# Fitting a Nanobody to a PH Domain-Containing Protein from Hirschia

A methionine in a surface loop marks this site on the target, a PH domain-containing protein from Hirschia. Around it lie hydrophobic side chains and several aspartates. The structures and outcomes that follow all come from a computational model, so they are plausible predictions that no experiment has checked.

Target sequence: MPKADMELDRWLKGLTQIIGEVLWRDWDPMDINEDPTSIDVYDPLVPGILRLLLNDAEPSEVADHLWKLEEEDLKLSVSQADTVDAANMLVNETHIYMDEHPQPNTYK

Starting nanobody: QVQLVESGGGLVQAEGSLRLSCLVSGDLFSPAVLGWYRQAPGKQREFVARIALLDITSYADSVRGRFTISKDNSKKTLYLQMGSLQPEDTAVYYCRLLLRGTYWGQGTQVTVSS

Predicted structure:
């Protein structure tokens, strides 16, 4: 891979990891995070959330997305406050990451 | 309470096939993350296959292309179709369910003879 593409791929993997960690540690609607072998259970949900965060979604938009996952895909009853808290965490951690790690390959 | 009961294990010759079943009792089947693990004598339990969220399947490299995981929500049953079996696949196979905790079955023995 060209060097610029490797830098962007590495940057995206870093943000992907942060999103996965927040989902498992702080969201966890399935209540499974006491089992460390479950650390990757929410990883299939990361791409959709990553796209929202890369498009500068507001916390309310992220919360709506999480709520749809809870209702439609997981079919679990989760407190709306917990969902909003997780959405705020996702946005805040993404902003911290982007402040510390400017997105590479901004030339196109 | 959730209980998992595996079945379908047995003795099979190399290159043979088996289908394992895991019947899940209780109300927590449909949203759960379901998987198969195995433990050979003297080894640690290892991942075999999983149906993750959004029905995305994952496989250990050692079984990719030979094993197929599937489920039937109406029967509350998880399956593992095992093809091209080799002696190295000999193990006790366990069903695992993740939802509001972690649940394991008692296991079913698969023995592949040369």
């Amino acid at each position: 891979m060209p060097k610029a593409d490797m830098e962007l791929d590495r940057w995206l993997k870093g943000l992907t990891q942060i999103i996965g960690e927040v989902l498992w540690r702080d969201w966890d609607p399935m209540d499974i995070n006491e089992d460390p072998t479950s650390i990757d259970v929410y990883d299939p949900l990361v791409p959709g959330i990553l796209r929202l965060l890369l498009n500068d979604a507001e916390p309310s938009e992220v919360a709506d997305h999480l709520w749809k996952l809870e209702e439609e895909d997981l079919k679990l009853s989760v407190s709306q406050a917990d969902t909003v808290d997780a959405a705020n965490m996702l946005v805040n951690e993404t902003h911290i990451y982007m402040d510390e790690h400017p997105q590479p390959n901004t030339y196109k | 309470q959730v209980q998992l009961v595996e079945s379908g294990g047995g003795l099979v010759q190399a290159e043979g096939s088996l289908r394992l079943s895991c019947l899940v009792s209780g109300d927590l089947f449909s949203p759960a993350v379901l998987g198969w693990y195995r433990q050979a004598p003297g080894k640690q339990r290892e991942f075999v296959a999983r149906i993750a969220l959004l029905d995305i399947t994952s496989y250990a490299d050692s079984v990719r292309g030979r094993f197929t995981i599937s489920k039937d929500n109406s029967k509350k049953t998880l399956y593992l179709q095992m093809g091209s079996l080799q002696p190295e696949d000999t193990a006790v196979y366990y069903c695992r369910l993740l939802l509001r905790g972690t649940y394991w079955g008692q296991g079913t023995q698969v023995t592949v003879s040369s």

Numbering runs sequentially along each chain, without an antibody scheme. At the start, the binder's CDR2 covers target Val41, Tyr42, Pro44 and Leu45 and pairs with Asp40, while CDR3 follows the target loop containing Met30, Asp31 and Asp35. Each trial mutates the best design so far, called the reference, and is compared with it.

## Trial 1

What does Leu53→Ile do in the binder's CDR2?

It ranks higher and becomes the reference. Both side chains nestle among target Met30, Val41, Tyr42, Leu45 and Leu74. Isoleucine branches closer to the backbone and may fit this hydrophobic patch better, though the unchanged contacts cannot confirm that.

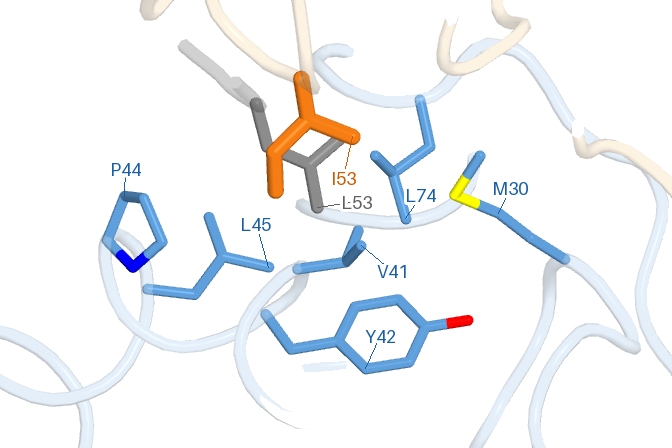
Leu53→Ile, with the old side chain gray, the new one orange, and target residues including Met30, Tyr42 and Leu74 blue. The close-ups each come from a single predicted structure, whose polar contacts are dashed; the text follows the consensus of the predictions, so the two can differ.

## Trial 2

How do Leu98→Ile and Arg100→Phe fare together in CDR3?

They underperform badly in silico and are dropped. In the reference, binder Leu98 rests against target Asp35 and Ser38, and binder Arg100 forms a backbone hydrogen bond with target Met30. The variant cannot be placed reliably on the target, and neither mutation can be blamed alone.

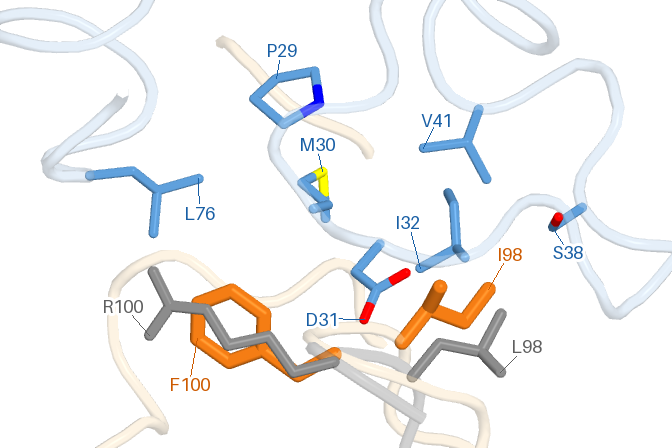
Leu98→Ile and Arg100→Phe near target Met30, Asp31 and Ser38.

## Trial 3

What follows from Leu98→Arg with Gly101→Tyr in CDR3?

The pair ranks far lower and is discarded. Previously, binder Leu98 meets target Asp35 and Ser38, and binder Gly101 bonds to target Asp31, backbone to backbone. No dependable arrangement emerges for the variant. Either larger side chain might crowd the loop.

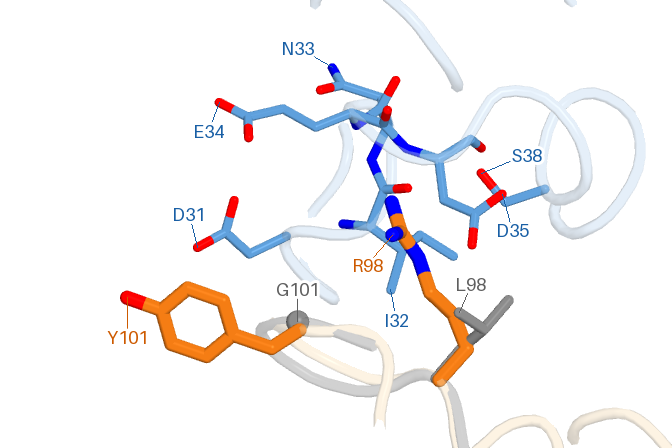
Leu98→Arg and Gly101→Tyr laid onto the earlier design's pose, near target Asp31, Asp35 and Ser38.

## Trial 4

What does Arg100→Gln do in CDR3?

The variant is predicted to bind far worse, so arginine stays. The backbone bond to target Met30 survives, and binder Val33 even gains contact with that methionine. These contacts leave the drop unexplained, although losing a positive charge near an acidic surface may matter.

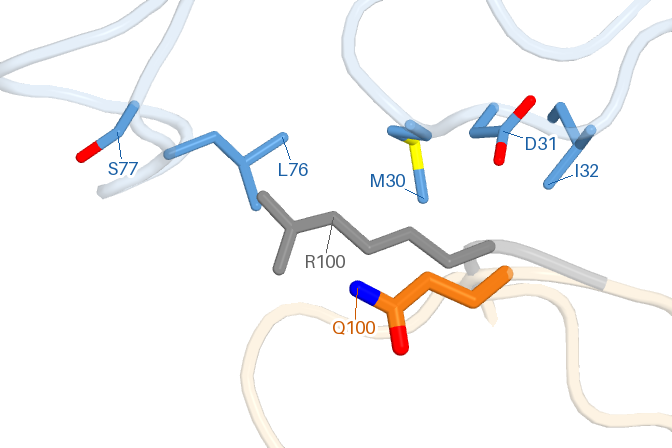
Arg100→Gln beside target Met30, Asp31 and Ser77.

## Trial 5

How does the binder respond to Pro31→Gln in CDR1 with Ser58→Lys in CDR2?

It outperforms the reference in silico, and both mutations carry forward. Binder Pro31 only grazes target Met30 and Leu74, whereas glutamine lies against target Leu76. Binder Ser58 has no stable partner, whereas lysine forms a salt bridge with target Asp40. Elsewhere, binder Leu98 gains target Ile32, and binder Gly101 loses its bond to target Asp31. Either mutation could supply the benefit.

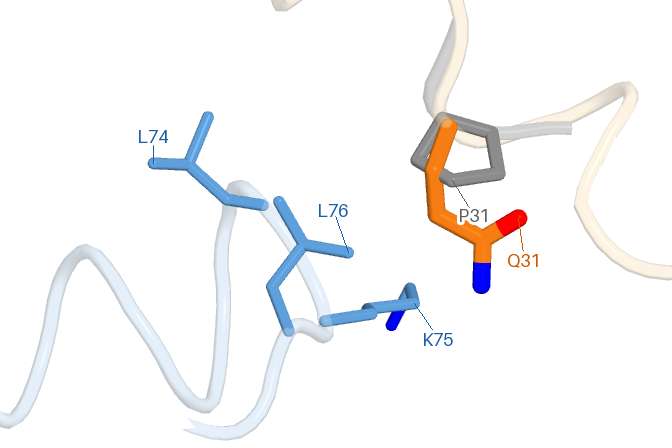
Pro31→Gln beside target Leu74, Lys75 and Leu76.

## Trial 6

What happens with Arg50→Ile in CDR2 and Arg96→Lys in CDR3?

The combination ranks lower and is set aside. Binder position 50 loses its salt bridge to target Asp40, as does binder Lys58. Binder Arg96 holds target Asp35 and Thr37, but lysine here merely brushes Thr37. Hydrophobic contacts also shift. The lost charge pairs are a likely cause, but the mutations' effects are entangled.

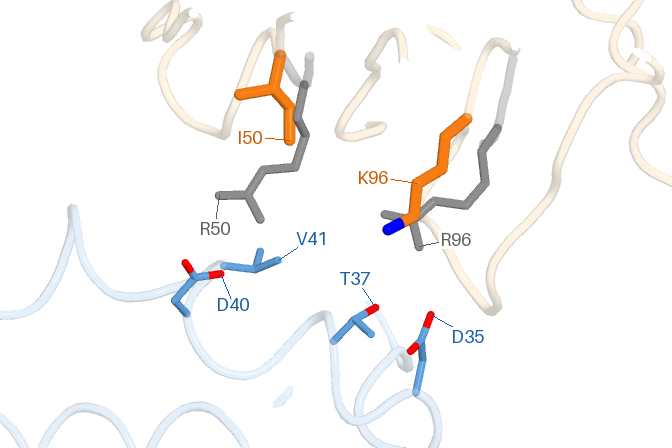
Arg50→Ile and Arg96→Lys near target Asp35, Thr37 and Asp40.

## Trial 7

What is the effect of Val33→Phe in CDR1?

The variant is expected to be a much weaker binder, so valine remains. Both residues touch target Val41, but with phenylalanine, binder Ile53 loses target Met30 and Val41 and picks up Pro44. The bulky ring probably pushes Ile53 out of position.

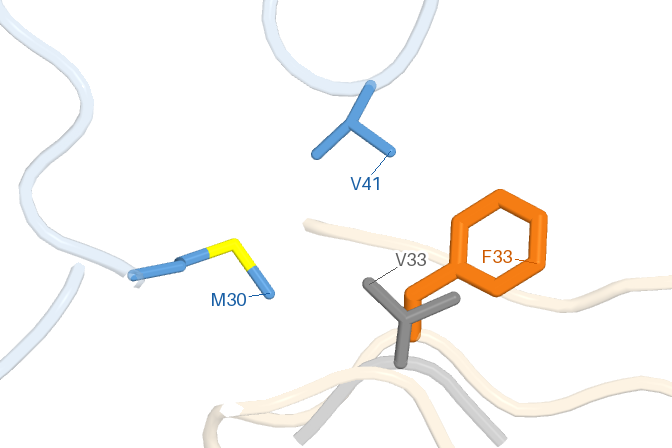
Val33→Phe beside target Met30 and Val41.

## Trial 8

How does the binder's Arg96→Lys fare alone?

It is predicted to bind better and joins the reference. Lysine keeps the salt bridge to target Asp35 and the hydrogen bond to Thr37, while binder Leu98 loses target Ile32. The contacts do not explain the gain, but the result points to Arg50→Ile as the liability in trial 6.

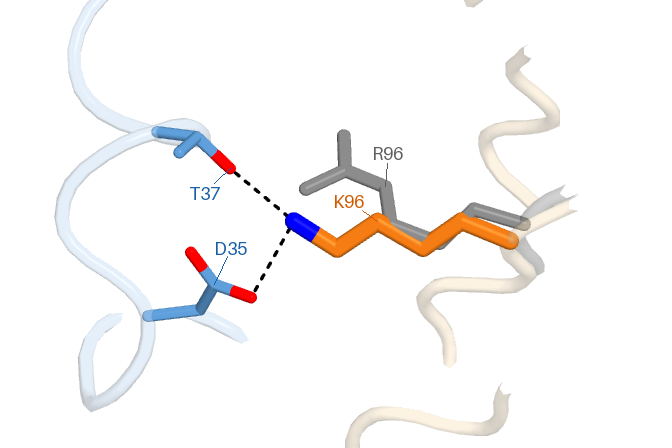
Arg96→Lys beside target Asp35 and Thr37.

## Trial 9

What does Arg100→Lys do in CDR3?

It ranks about level, and the reference stands. The backbone bond to target Met30 persists, and binder Gly101 regains its bond to target Asp31. Since lysine is tolerated where glutamine is not, positive charge seems to be the useful feature.

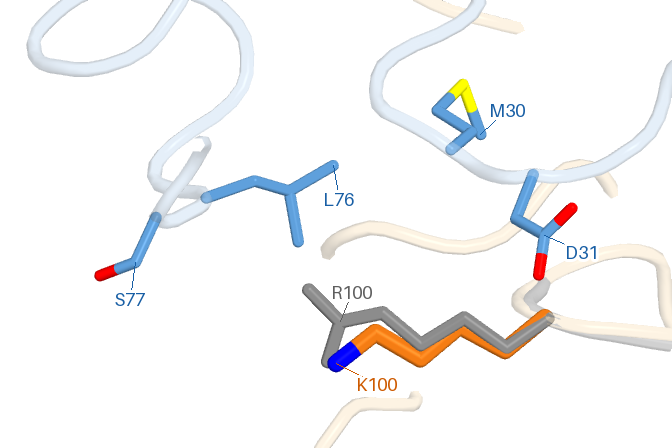
Arg100→Lys near target Met30, Asp31 and Ser77.

## Trial 10

What comes of Leu98→Phe in CDR3?

It underperforms by a wide margin in silico and is dropped. Leucine touches target Asp35, and the ring also reaches Ile32 and Ser38. However, hydrogen bonds vanish between binder Lys96 and target Thr37, and between binder Thr102 and target Asp35. Extra bulk apparently disrupts these polar neighbours, and a new bond from binder Arg100 to the backbone of target Ser77 does not compensate.

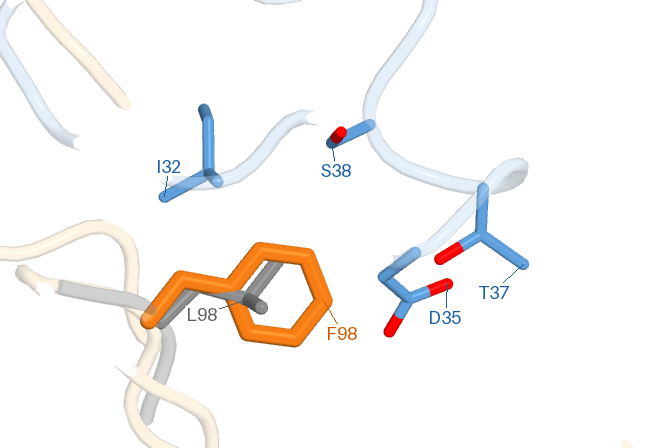
Leu98→Phe among target Ile32, Asp35, Thr37 and Ser38.

## Trial 11

How does Leu99→Asp in CDR3 affect the design?

It ranks far lower, so leucine stays. Binder Leu99 lies against target Met30 and Leu76, whereas aspartate only skims Met30 and Ile32. A short, charged side chain probably sacrifices hydrophobic contact and is costly to shield from water.

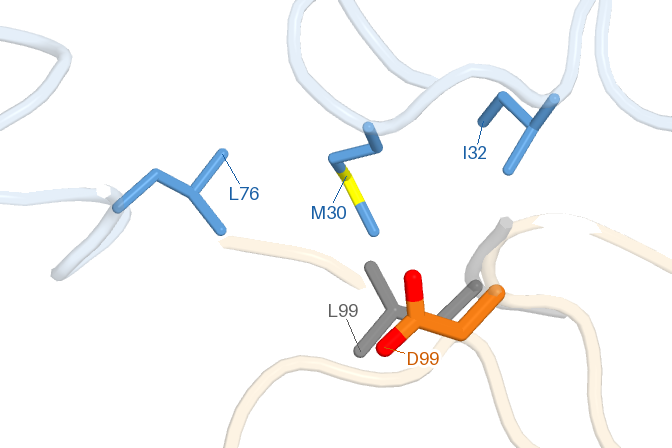
Leu99→Asp near target Met30, Ile32 and Leu76.

## Trial 12

Where does Lys96→His leave the binder?

It is predicted to bind worse, and lysine is retained. The salt bridge to target Asp35 becomes a hydrogen bond, and the bond to Thr37 disappears, although binder Leu98 gains target Ser38. Histidine, shorter and mostly neutral, seems unable to serve both polar partners.

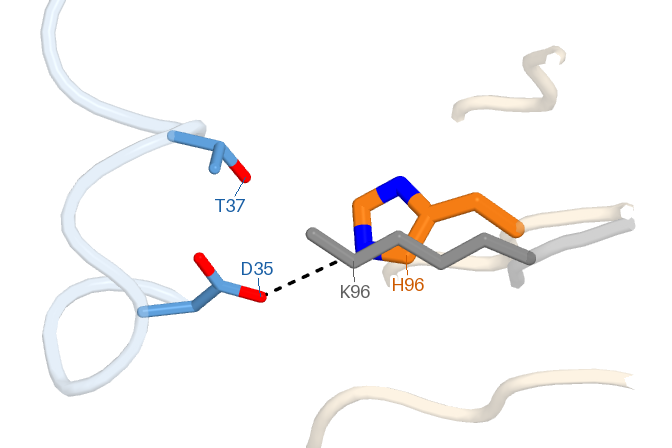
Lys96→His beside target Asp35 and Thr37.

## Trial 13

What does Val33→Phe do now that the binder carries Lys96?

It again ranks far lower and is discarded. Contact with target Val41 remains, while binder Leu98 and Arg100 gain target Ile32 and Ser77, respectively. As in trial 7, binder Ile53 loses target Met30, which supports the idea that the ring disturbs its neighbour.

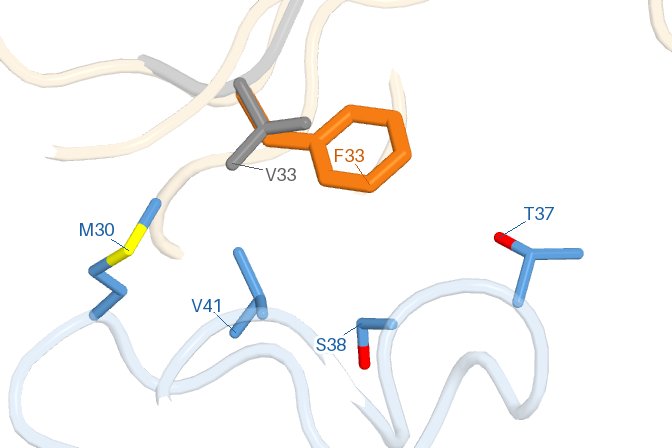
Val33→Phe near target Met30, Ser38 and Val41.

## Trial 14

How do the binder's Lys58→Arg and Lys96→Arg fare together?

They underperform in silico, so both lysines stay. Binder position 58 still pairs with target Asp40, and position 96 with target Asp35 and Thr37, so the contacts offer no explanation. Trial 8 suggests that reverting position 96 contributes.

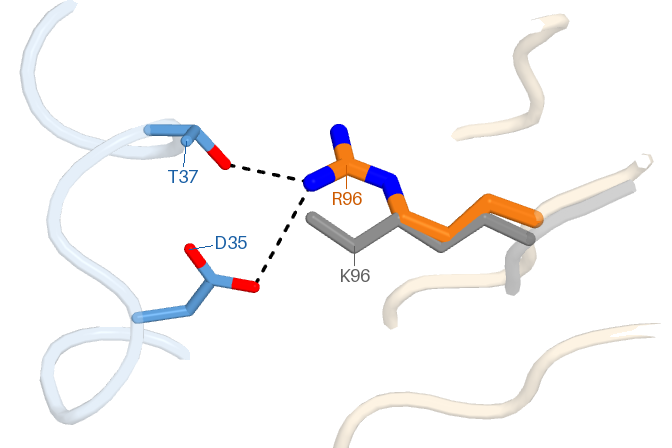
Lys96→Arg beside target Asp35 and Thr37.

## Trial 15

What follows from Arg50→Leu in CDR2?

A much weaker binder is expected, and arginine is kept. Leucine forfeits the salt bridge to target Asp40 and finds no lasting partner. Among other shifts, binder Val33 moves from target Val41 to Met30, as in trial 6. Arginine may therefore both supply charge and help align the interface.

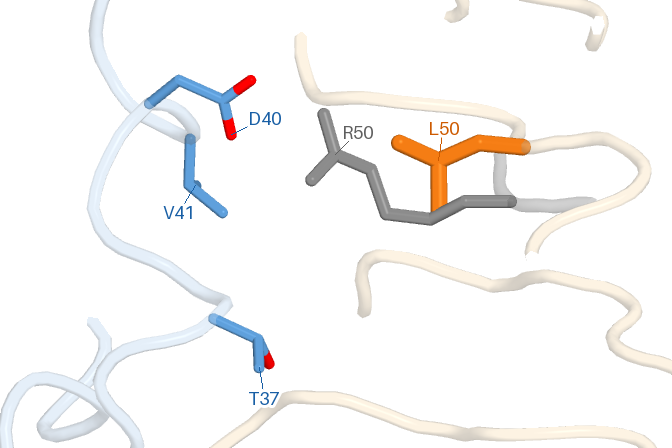
Arg50→Leu near target Thr37, Asp40 and Val41.

## Trial 16

What does the charge reversal Lys58→Asp do in CDR2?

It ranks about the same, leaving the reference unchanged. The salt bridge to target Asp40 disappears and aspartate makes no consistent contact, while binder Gly101 regains its bond to target Asp31. This bridge appears dispensable, which hints, without proof, that Pro31→Gln drives the gain in trial 5.

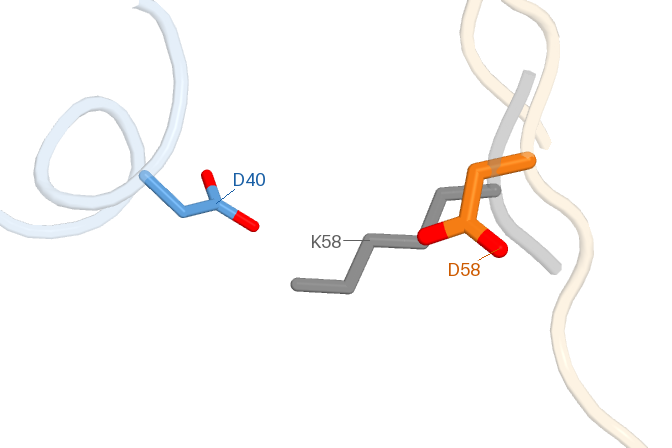
Lys58→Asp with target Asp40.

## What the target wants

The best design is the reference from trial 8, carrying Pro31→Gln, Leu53→Ile, Ser58→Lys and Arg96→Lys. It ranks far higher than the start, and its interface is modelled with confidence.

Final nanobody: QVQLVESGGGLVQAEGSLRLSCLVSGDLFSQAVLGWYRQAPGKQREFVARIAILDITKYADSVRGRFTISKDNSKKTLYLQMGSLQPEDTAVYYCKLLLRGTYWGQGTQVTVSS

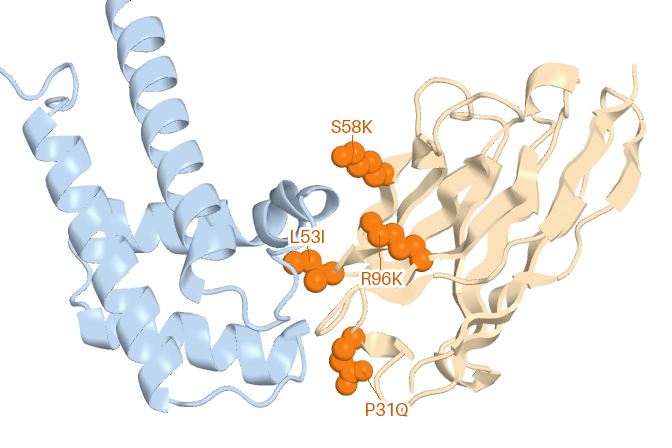
The final complex, with the target pale blue, the binder pale orange and side chains that differ from the start as orange spheres.

The predictions favor aliphatic side chains around target Met30. Binder Ile53 fits the patch that Met30 forms with Val41, Tyr42, Leu45 and Leu74, and binder Leu99 spans target Met30 and Leu76. Binder Gln31, resting against target Lys75 and Leu76, probably helps too.

They also favor positive charge at particular binder positions: arginine at 50 for target Asp40, lysine at 96 for target Asp35 and Thr37, and arginine or lysine at 100, whose backbone bonds to target Met30. Binder position 58 tolerates either charge, so a modelled salt bridge is not always an important one.

On the binder, the predictions disfavor phenylalanine in place of the compact Val33 or Leu98, aspartate at 99, and loss of charge at 50, 96 or 100. A larger side chain can touch more of the target and still rank lower, apparently by unsettling its neighbours.